The target was a DUF739 family protein from Dialister invisus, and the sequence used may represent just one domain of it.

Target sequence: MVNLKKLNQSIIQSGVKKEYIAKELGITSQALYNKLKGKVEFKVSEVYNISKILRLTQEDITSIFFTQNVEFKSTKKVR

The binder was an antibody Fv, with VH and VL each numbered sequentially rather than by an antibody convention.

Starting design: VH: QVQLQESGAELVRPGASVKLSCKASGYTSTNSAMNWVKQRPGQGLEWIGNIRPLTGGTNYNQKFKDKATLTVDKSSNTAYIQLSSPTSEDSAVYYCTRFNNGVLYWGQGTTLTVSA VL: DIQLTQSPALMSASPGEKVTMTCSASSSLIYVYWYQQKPRSSPKPWIYLTDSLASGVPARFSGSGSGTSYSLTISSMEAEDAATYYCQQAEDDVWTFGGGTKLELK

In silico complex, binder last:
């Protein structure tokens, strides 16, 4: 489960261009936008690469990508 | 305590280059960009650009690309904005802003006055 | 660049009135930010990520919207709420601000 608010905030505060992120993930800018909206899930490789690009701490990685406290109600919005 | 301390007010003649500074202190996050924002008296906010302290990489609002140059001195944790060929249109308050752990901090602002 | 248009530019409200101001974007956004500014002061973060209140912001404030249309609402106007409010986007590599809505106490 990805905390999309925290992820989007991390990108914004880093000042790294979204075009650069998309290029480094090997996806289009539209594909990145869809993932940041929660329309499409991130792949494991994308999680590691974006964490490296943004220089996230282990705490940030855990809180963004691995520690959603939504118990057993795993509703992801798919569009 | 996270603080952004900006340099003092400046009065300059048209055309005399000016450099304003913003010293950051108390930051625990090192990977946030320093942003600069212009506000003319009684008017709205304009984003000038930002600089990433770790790399020196910059993004500029195209309106300010030929007016402003952003730099950073990592050793003093100080960001700078240099304004070339100032005119009366450049008279404004200049803010620096920077995120720390999700909170956007603002400097107190530096008033620049460009007079004949 | 993504242009943000705030409406109205100027409004008044009496204590207790509901206040709604809008921010329209020239392109679809995911999130909008709001700032409160009083005279001779720096802007203060007010609402981030469209609907999250910044620390210390009274619960009478709320934000909403999606796509190209966003709003800030005060459920019951108080005298201290008189200020200028700016919306902002940071999704494009270039941040843009709206022109502001000045809210006065009637």
């Amino acid at each position: 489960m990805v905390n999309l608010k925290k992820l989007n905030q991390s990108i914004i505060q880093s000042g790294v261009k979204k075009e650069y992120i998309a290029k480094e993930l090997g996806i289009t800018s539209q594909a990145l936008y869809n993932k940041l909206k929660g329309k499409v899930e991130f792949k494991v490789s994308e999680v590691y690469n974006i964490s490296k690009i943004l220089r996230l701490t282990q705490e940030d990685i855990t809180s963004i990508f691995f520690t959603q406290n939504v118990e057993f109600k795993s509703t992801k919005k798919v569009r | 305590q996270v603080q952004l301390q900006e340099s003092g007010a400046e009065l300059v003649r048209p055309g005399a280059s000016v450099k304003l500074s913003c010293k950051a202190s108390g930051y625990t996050s090192t990977n946030s960009a320093m942003n600069w924002v212009k506000q003319r008296p009684g008017q709205g906010l304009e984003w000038i650009g930002n600089i990433r302290p770790l790399t020196g990489g910059t993004n500029y609002n195209q309106k300010f690309k030929d007016k402003a140059t952003l730099t950073v001195d990592k050793s003093s944790n100080t960001a700078y904005i240099q304004l070339s060929s100032p005119t009366s249109e450049d008279s404004a308050v200049y803010y620096c802003t920077r995120f720390n752990n999700g909170v956007l901090y603002w400097g107190q602002g530096t008033t620049l006055t460009v007079s004949a | 660049d993504i242009q943000l248009t705030q409406s109205p530019a100027l409004m008044s409200a009496s204590p207790g009135e509901k206040v709604t101001m809008t921010c329209s974007a020239s392109s679809s956004l995911i999130y909008v930010y709001w700032y409160q500014q009083k005279p001779r002061s720096s802007p203060k973060p007010w609402i981030y990520l469209t609907d999250s209140l910044a620390s210390g912001v009274p619960a009478r404030f709320s934000g909403s919207g999606s796509g190209t249309s966003y709003s800030l609402t005060i459920s019951s106007m108080e005298a201290e709420d008189a200020a200028t409010y700016y919306c902002q986007q940071a999704e494009d590599d270039v941040w843009t601000f709206g022109g502001g809505t000045k809210l006065e106490l009637k």

The site centered on a target helix bearing Lys5, Asn8, Gln9, Ile12, Gln13 and Ser14, and on the following loop of Gly15, Val16 and Lys17. Lys18, Leu36, Lys37, Leu54 and Arg55 lay around them, making a surface rich in positive charge. All structures here were modeled, so every effect on binding should be read as a prediction, not a measurement.

At the outset, VH Asn31, Ala33 and Asn59 formed hydrogen bonds to the target backbone at Leu54, Gln13 and Gly15, respectively. VL Tyr31 rested against target Lys5 and Asn8, and VL Asp51 formed a salt bridge with Lys5.

The first step put phenylalanine in place of VH Asn31, and predicted affinity stayed about the same. The asparagine's hydrogen bond to target Leu54 disappeared, while the ring kept the contact with Arg55. Nonpolar contact may have offset the lost bond. The starting sequence remained the working design, the base for further mutations.

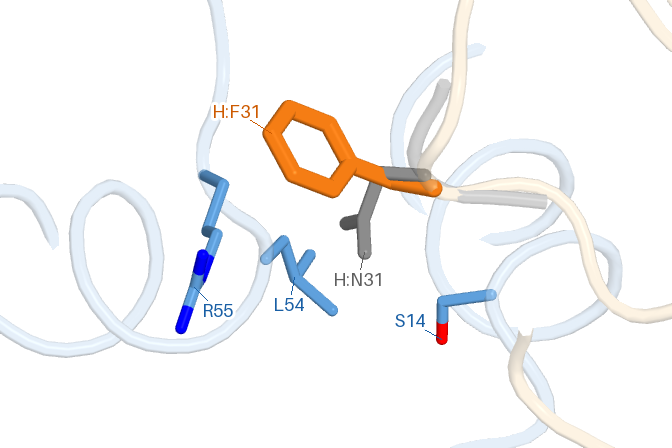
Phenylalanine in place of VH Asn31 near target Ser14, Leu54 and Arg55, with the old side chain gray, the new one orange and target residues blue. These views use one predicted model apiece and draw its polar contacts as dashes; some don't hold up in repeat predictions, and the text doesn't count them.

The second step combined tyrosine in place of VH Arg52 with isoleucine in place of VH Asn59. Predicted affinity was much lower, and the pair was dropped. Arginine had grazed target Ser14, Gly15 and Val16, and tyrosine only brushed Ser14 and Arg55. Isoleucine still lay against target Lys17, but its side chain could not reproduce the hydrogen bond to Gly15. This step alone could not apportion the loss.

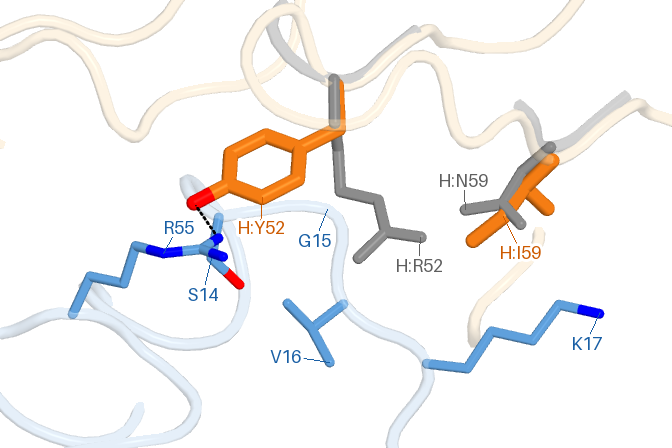
Tyrosine in place of VH Arg52 and isoleucine in place of VH Asn59, with target Ser14 through Lys17 and Arg55.

With tyrosine in place of VH Asn59 and threonine in place of VL Asp51, predicted affinity was little changed. Tyrosine traded the bond to target Gly15 for packing along Gly15, Val16 and Lys17, while neutral threonine gave up the salt bridge to Lys5. Either the effects canceled or neither mattered much, and neither mutation was kept.

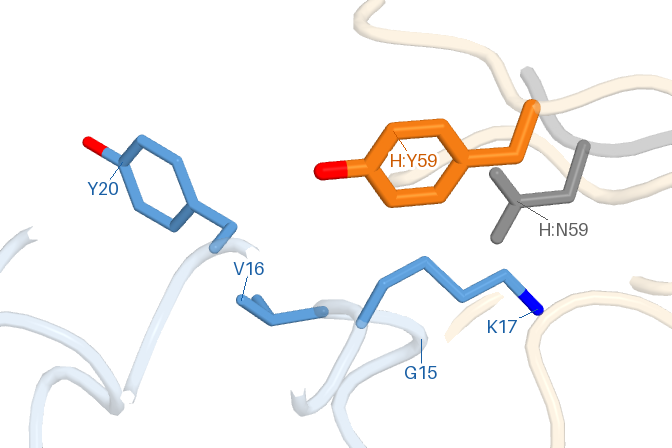
Tyrosine in place of VH Asn59, with target Gly15, Val16, Lys17 and Tyr20.

Glutamate in place of VL Tyr31 left predicted affinity about level and was set aside. The ring's packing against target Lys5 and Asn8 gave way to a glancing contact with Lys5, with no salt bridge despite the opposite charges. The tyrosine apparently contributed little net benefit.

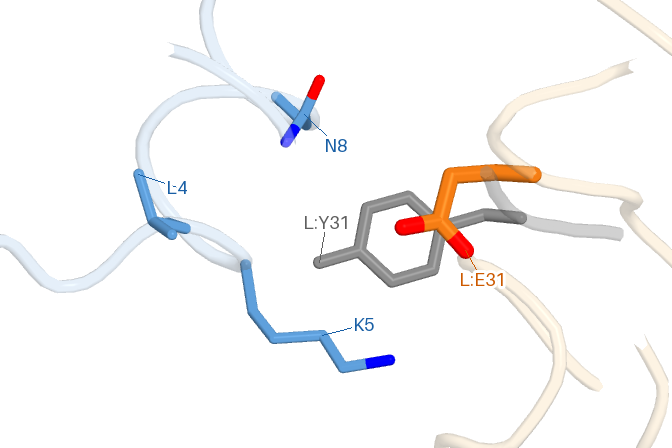
Glutamate in place of VL Tyr31, with target Leu4, Lys5 and Asn8.

Next came tyrosine in place of VL Ser28 and glutamate in place of VL Asp51, with no appreciable change in predicted affinity. Serine had scarcely reached the target's Tyr33, whereas the new residue bonded to it through its own backbone. Glutamate preserved the salt bridge to target Lys5, showing that either acid could span the gap. The working design stayed as it was.

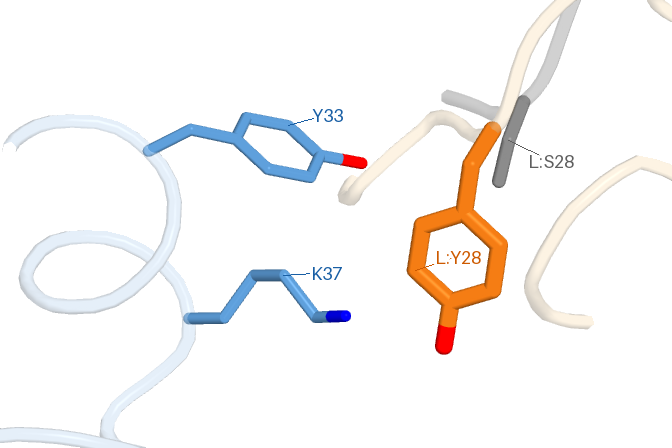
Tyrosine in place of VL Ser28, with target Tyr33 and Lys37.

The sixth step tested tyrosine in place of VH Arg52 alone, and predicted affinity was far lower. The ring packed against target Ser14 and Gly15, which arginine had only skimmed, and VL Asp93 gained a salt bridge to Lys17. However, VH Asn31, Ala33 and Asn59 all lost their hydrogen bonds to the target backbone. A rigid ring probably propped apart surfaces that flexible arginine had allowed to meet, which could also explain the second step. The mutation was rejected.

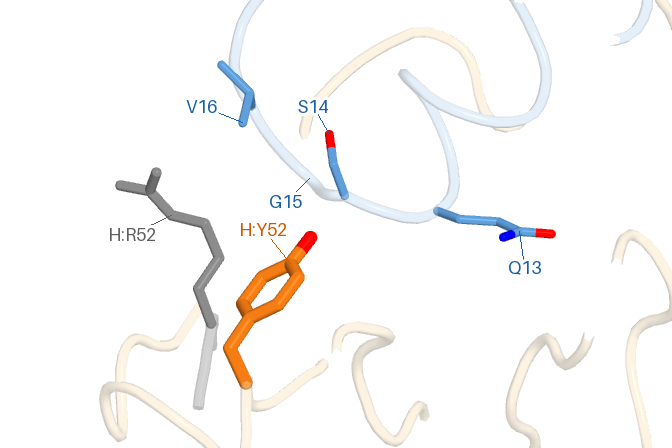
Tyrosine in place of VH Arg52, with target Gln13 through Val16.

Tryptophan in place of VH Ser32, together with phenylalanine in place of VL Tyr31, gave similar predicted affinity and was not retained. Tryptophan turned a faint contact with target Gln13 into packing, and phenylalanine covered Lys5 and Asn8 as tyrosine had. The added bulk brought no evident advantage.

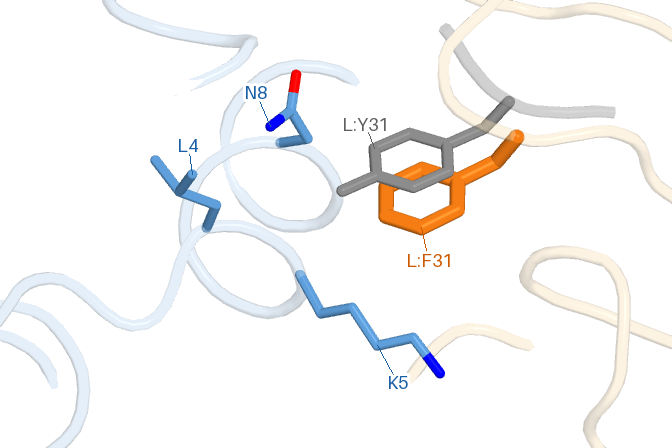
Phenylalanine in place of VL Tyr31, with target Leu4, Lys5 and Asn8.

The eighth step made three VH mutations: phenylalanine in place of Asn31, serine in place of Gly57 and tyrosine in place of Phe99. Predicted affinity was higher, and all three entered the working design. Phe31 lacked asparagine's hydrogen bond but now spread across target Ser14, Val16, Leu54 and Arg55, a partly hydrophobic patch suited to a ring. Position 57 made no lasting contact before or after, and Tyr99 kept target Gln13 while leaving Ile12. VL Asp93 gained contact with target Lys18 and exchanged a like-charge approach to Glu19 for a bond to its backbone, while VH Asn59 lost its bond to Gly15. Since Phe31 alone had been neutral, the gain presumably required at least one of its companions.

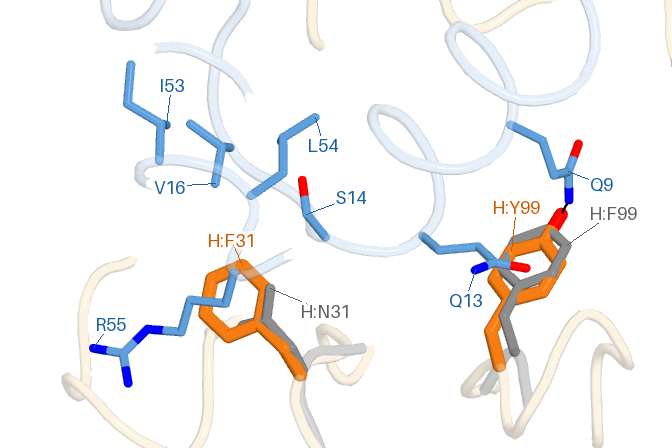
Phenylalanine in place of VH Asn31 and tyrosine in place of VH Phe99, with target Gln13, Ser14, Val16, Leu54 and Arg55.

Tyrosine in place of VH Phe31, asparagine in place of VH Arg52 and alanine in place of VL Tyr31 followed. Predicted affinity roughly matched that of the new working design, so none was adopted. VH Tyr31 held the same patch and added a bond to the backbone of target Ile53. Asn52 exchanged packing against target Val16 for a bond to the Ser14 backbone, while alanine abandoned Lys5 and Asn8. Arginine at VH 52 thus seemed replaceable, at least in this company.

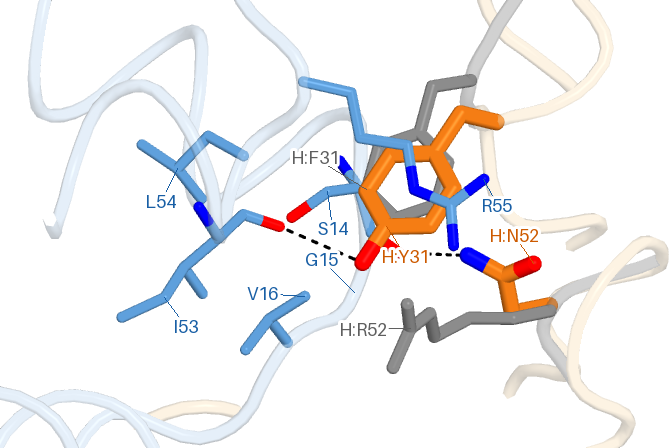
Tyrosine in place of VH Phe31 and asparagine in place of VH Arg52, with target Ser14 through Val16 and Ile53 through Arg55.

The tenth step put leucine in place of both VH Ala33 and VH Arg52, and glutamate in place of VH Tyr99. Predicted affinity was much lower, and the set was discarded. The old residues had engaged target Gln13 and Val16, but the variant could not be placed reliably on the target, so its contacts were unknown. Crowding beside the backbone bond of Ala33 was one possible cause.

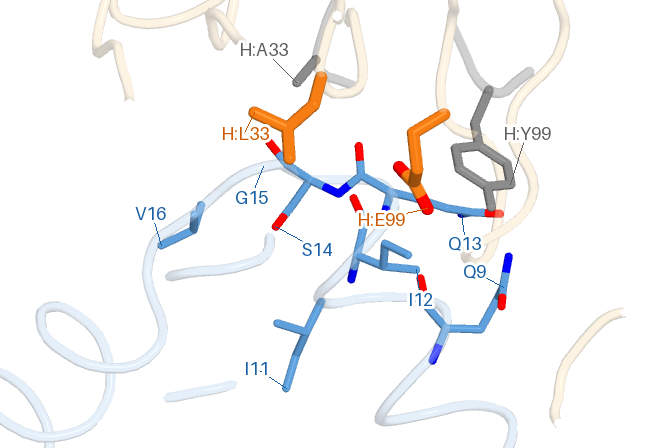
Glutamate in place of VH Tyr99 and leucine in place of VH Ala33, overlaid on the earlier design's pose near target Gln9 and Ile11 through Val16.

Isoleucine in place of VL Tyr31 gave higher predicted affinity and was carried forward. It kept the packing against target Lys5 and Asn8 and extended it to Gln9. Nearby, VL Ile30 and the backbone of VL Leu49 gained contacts with Lys5, and the backbone of VL Ser28 bonded to Lys37, although some contacts lapsed, including that of VL Tyr33 with target Ile12. A compact, branched hydrophobic group probably fitted this helix more snugly than the rings, glutamate or alanine had.

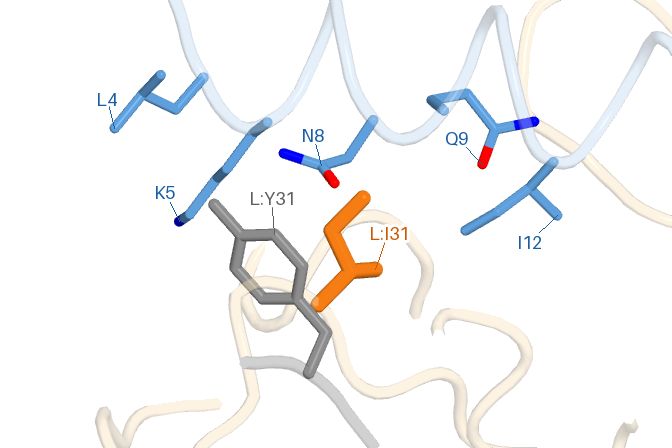
Isoleucine in place of VL Tyr31, with target Leu4, Lys5, Asn8, Gln9 and Ile12.

When methionine went in place of VH Asn59 and arginine in place of VL Asp93, predicted affinity held steady. Asn59, which had regained its bond to target Gly15 in the working design, gave way to packing against Gly15 and Lys17. Arginine lost aspartate's contacts with target Lys18 and formed a salt bridge to Glu19, but also approached the positive Lys17. Attraction and repulsion may have balanced, and the pair was left behind.

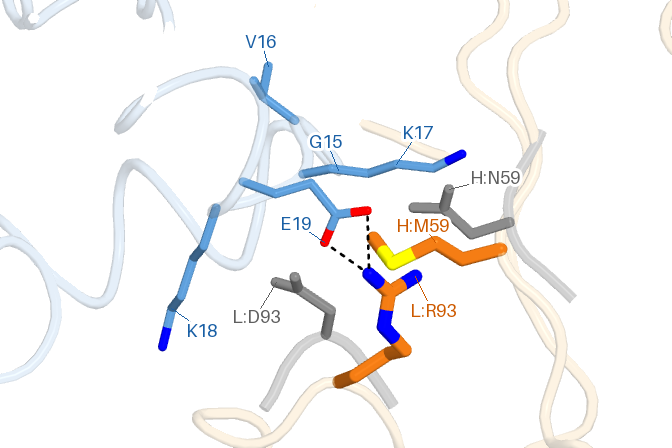
Arginine in place of VL Asp93 and methionine in place of VH Asn59, with target Gly15 through Glu19.

Aspartate in place of VH Asn101 and arginine in place of VL Tyr33 made little difference to predicted affinity and were not kept. The first removed a marginal contact with target Gln13, and the second reduced a hydrogen bond with Gln9 to a light touch. Those contacts may have been minor, or a new salt bridge from VL Asp93 to target Lys18 may have compensated.

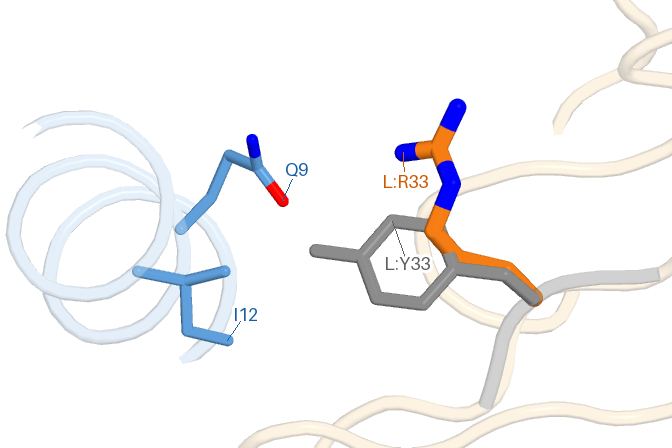
Arginine in place of VL Tyr33, with target Gln9 and Ile12.

The fourteenth step, tyrosine in place of VL Glu91, left predicted affinity essentially unchanged. The residue's backbone bond to target Lys18 survived, while its salt bridge to Lys37 became packing against target Tyr33 and Lys37. Lysine offers a hydrocarbon stem as well as a charged tip, which may explain why either partner served. Glutamate stayed in the working design.

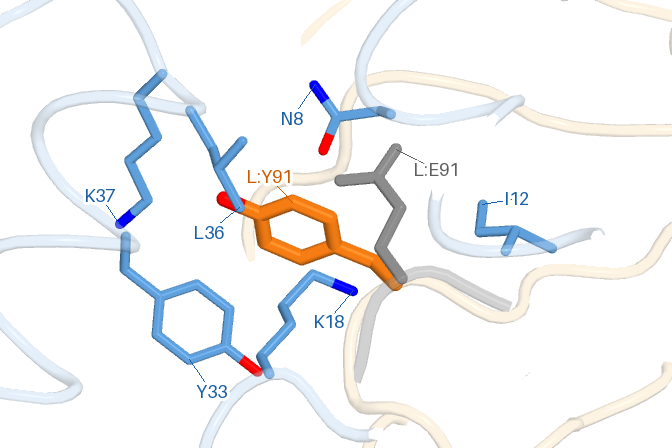
Tyrosine in place of VL Glu91, with target Lys18, Tyr33, Leu36 and Lys37.

Serine in place of VH Phe31, paired with methionine in place of VL Ala90, sent predicted affinity far lower, and both were rejected. Serine merely grazed target Ser14, leaving Val16, Leu54 and Arg55 without the ring. Methionine met target Ile12 as alanine had, while VL Ile31 lost Gln9. The missing aromatic packing was a plausible cause, but methionine's bulk could not be excluded.

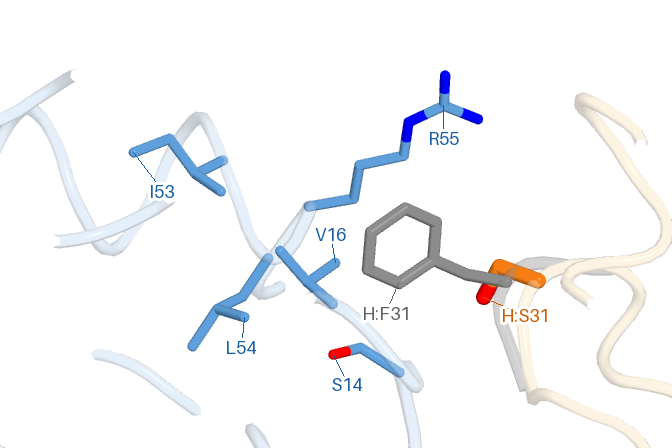
Serine in place of VH Phe31, with target Ser14, Val16, Ile53, Leu54 and Arg55.

With glutamine in place of VH Ala33 and phenylalanine in place of VL Leu29, predicted affinity was again much lower. The backbone-to-backbone bond with target Gln13 vanished, leaving slight contacts with Ile12, Gln13 and Gly15. The binder shifted, and VH Phe31, Arg52 and Asn59 lost their packing against target Leu54, Val16 and Lys17, respectively. VL position 29 hardly reached the target in either form, so the larger side chain at VH 33 was the likelier, though unproven, cause. Neither mutation was retained.

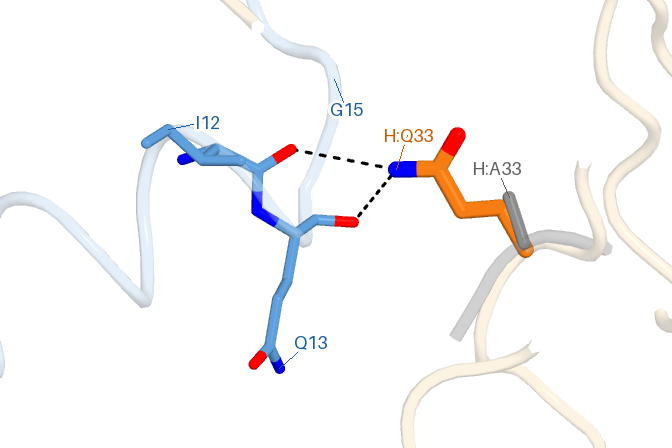
Glutamine in place of VH Ala33 near target Ile12, Gln13 and Gly15, with the old binder overlaid on the new pose.

The seventeenth step put aspartate in place of VH Ser29 and tyrosine in place of VL Ser28. Predicted affinity was higher, and both were kept. Aspartate just reached target Gln13, where serine had made no stable contact, and tyrosine preserved the backbone bond to Lys37. Elsewhere, VL Asp93 gained a salt bridge to target Lys18, while VH Tyr99 lost a contact it had recovered with Ile12 and VH Gly102 lost its bond to Gln13. Added negative charge may have suited this basic site, but the contacts did not clearly explain the gain.

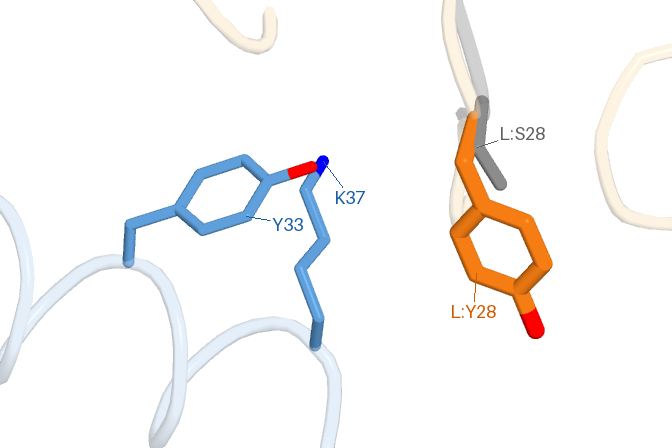
Tyrosine in place of VL Ser28, with target Tyr33 and Lys37.

This design was the best overall, with a confidently modeled interface and far higher predicted affinity than the start. It carried the new residues Asp29, Phe31, Ser57 and Tyr99 in VH, and Tyr28 and Ile31 in VL.

Final design: VH: QVQLQESGAELVRPGASVKLSCKASGYTDTFSAMNWVKQRPGQGLEWIGNIRPLTGSTNYNQKFKDKATLTVDKSSNTAYIQLSSPTSEDSAVYYCTRYNNGVLYWGQGTTLTVSA VL: DIQLTQSPALMSASPGEKVTMTCSASSYLIIVYWYQQKPRSSPKPWIYLTDSLASGVPARFSGSGSGTSYSLTISSMEAEDAATYYCQQAEDDVWTFGGGTKLELK

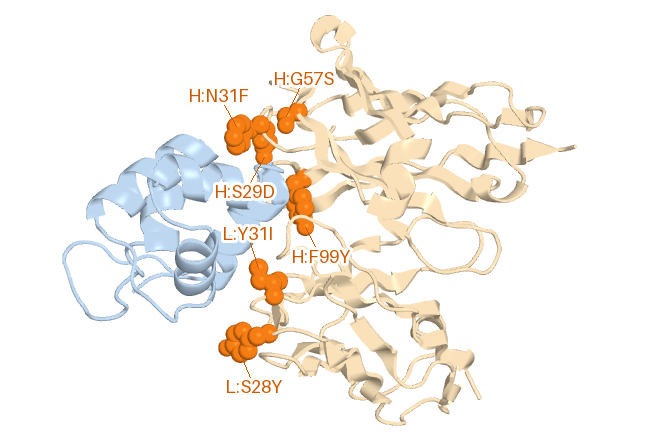
The final complex, with the target pale blue, the binder pale orange and side chains that differ from the start as orange spheres.

Taken together, the predictions favored an aromatic ring at VH 31 over target Val16, Leu54 and Arg55, accompanied by VH Ser57 and Tyr99, and a branched hydrophobic residue at VL 31 against Lys5, Asn8 and Gln9. They favored keeping VH 33 small, so that its backbone could meet target Gln13, and keeping arginine, or perhaps asparagine, at VH 52. Acids at VL 51, 91 and 93 paired with target Lys5, Lys37 and Lys18, though each could be replaced, alone or alongside another mutation, at little predicted cost. VH Asp29 and VL Tyr28 were favored as a pair.

The predictions weighed most clearly against tyrosine at VH 52. On the less direct evidence of combined mutations, they also discouraged enlarging VH 33, or shrinking VH 31 while enlarging VL 90. Extra contacts alone were a poor guide, and the favored designs added well-fitted packing while preserving the backbone bond to target Gln13.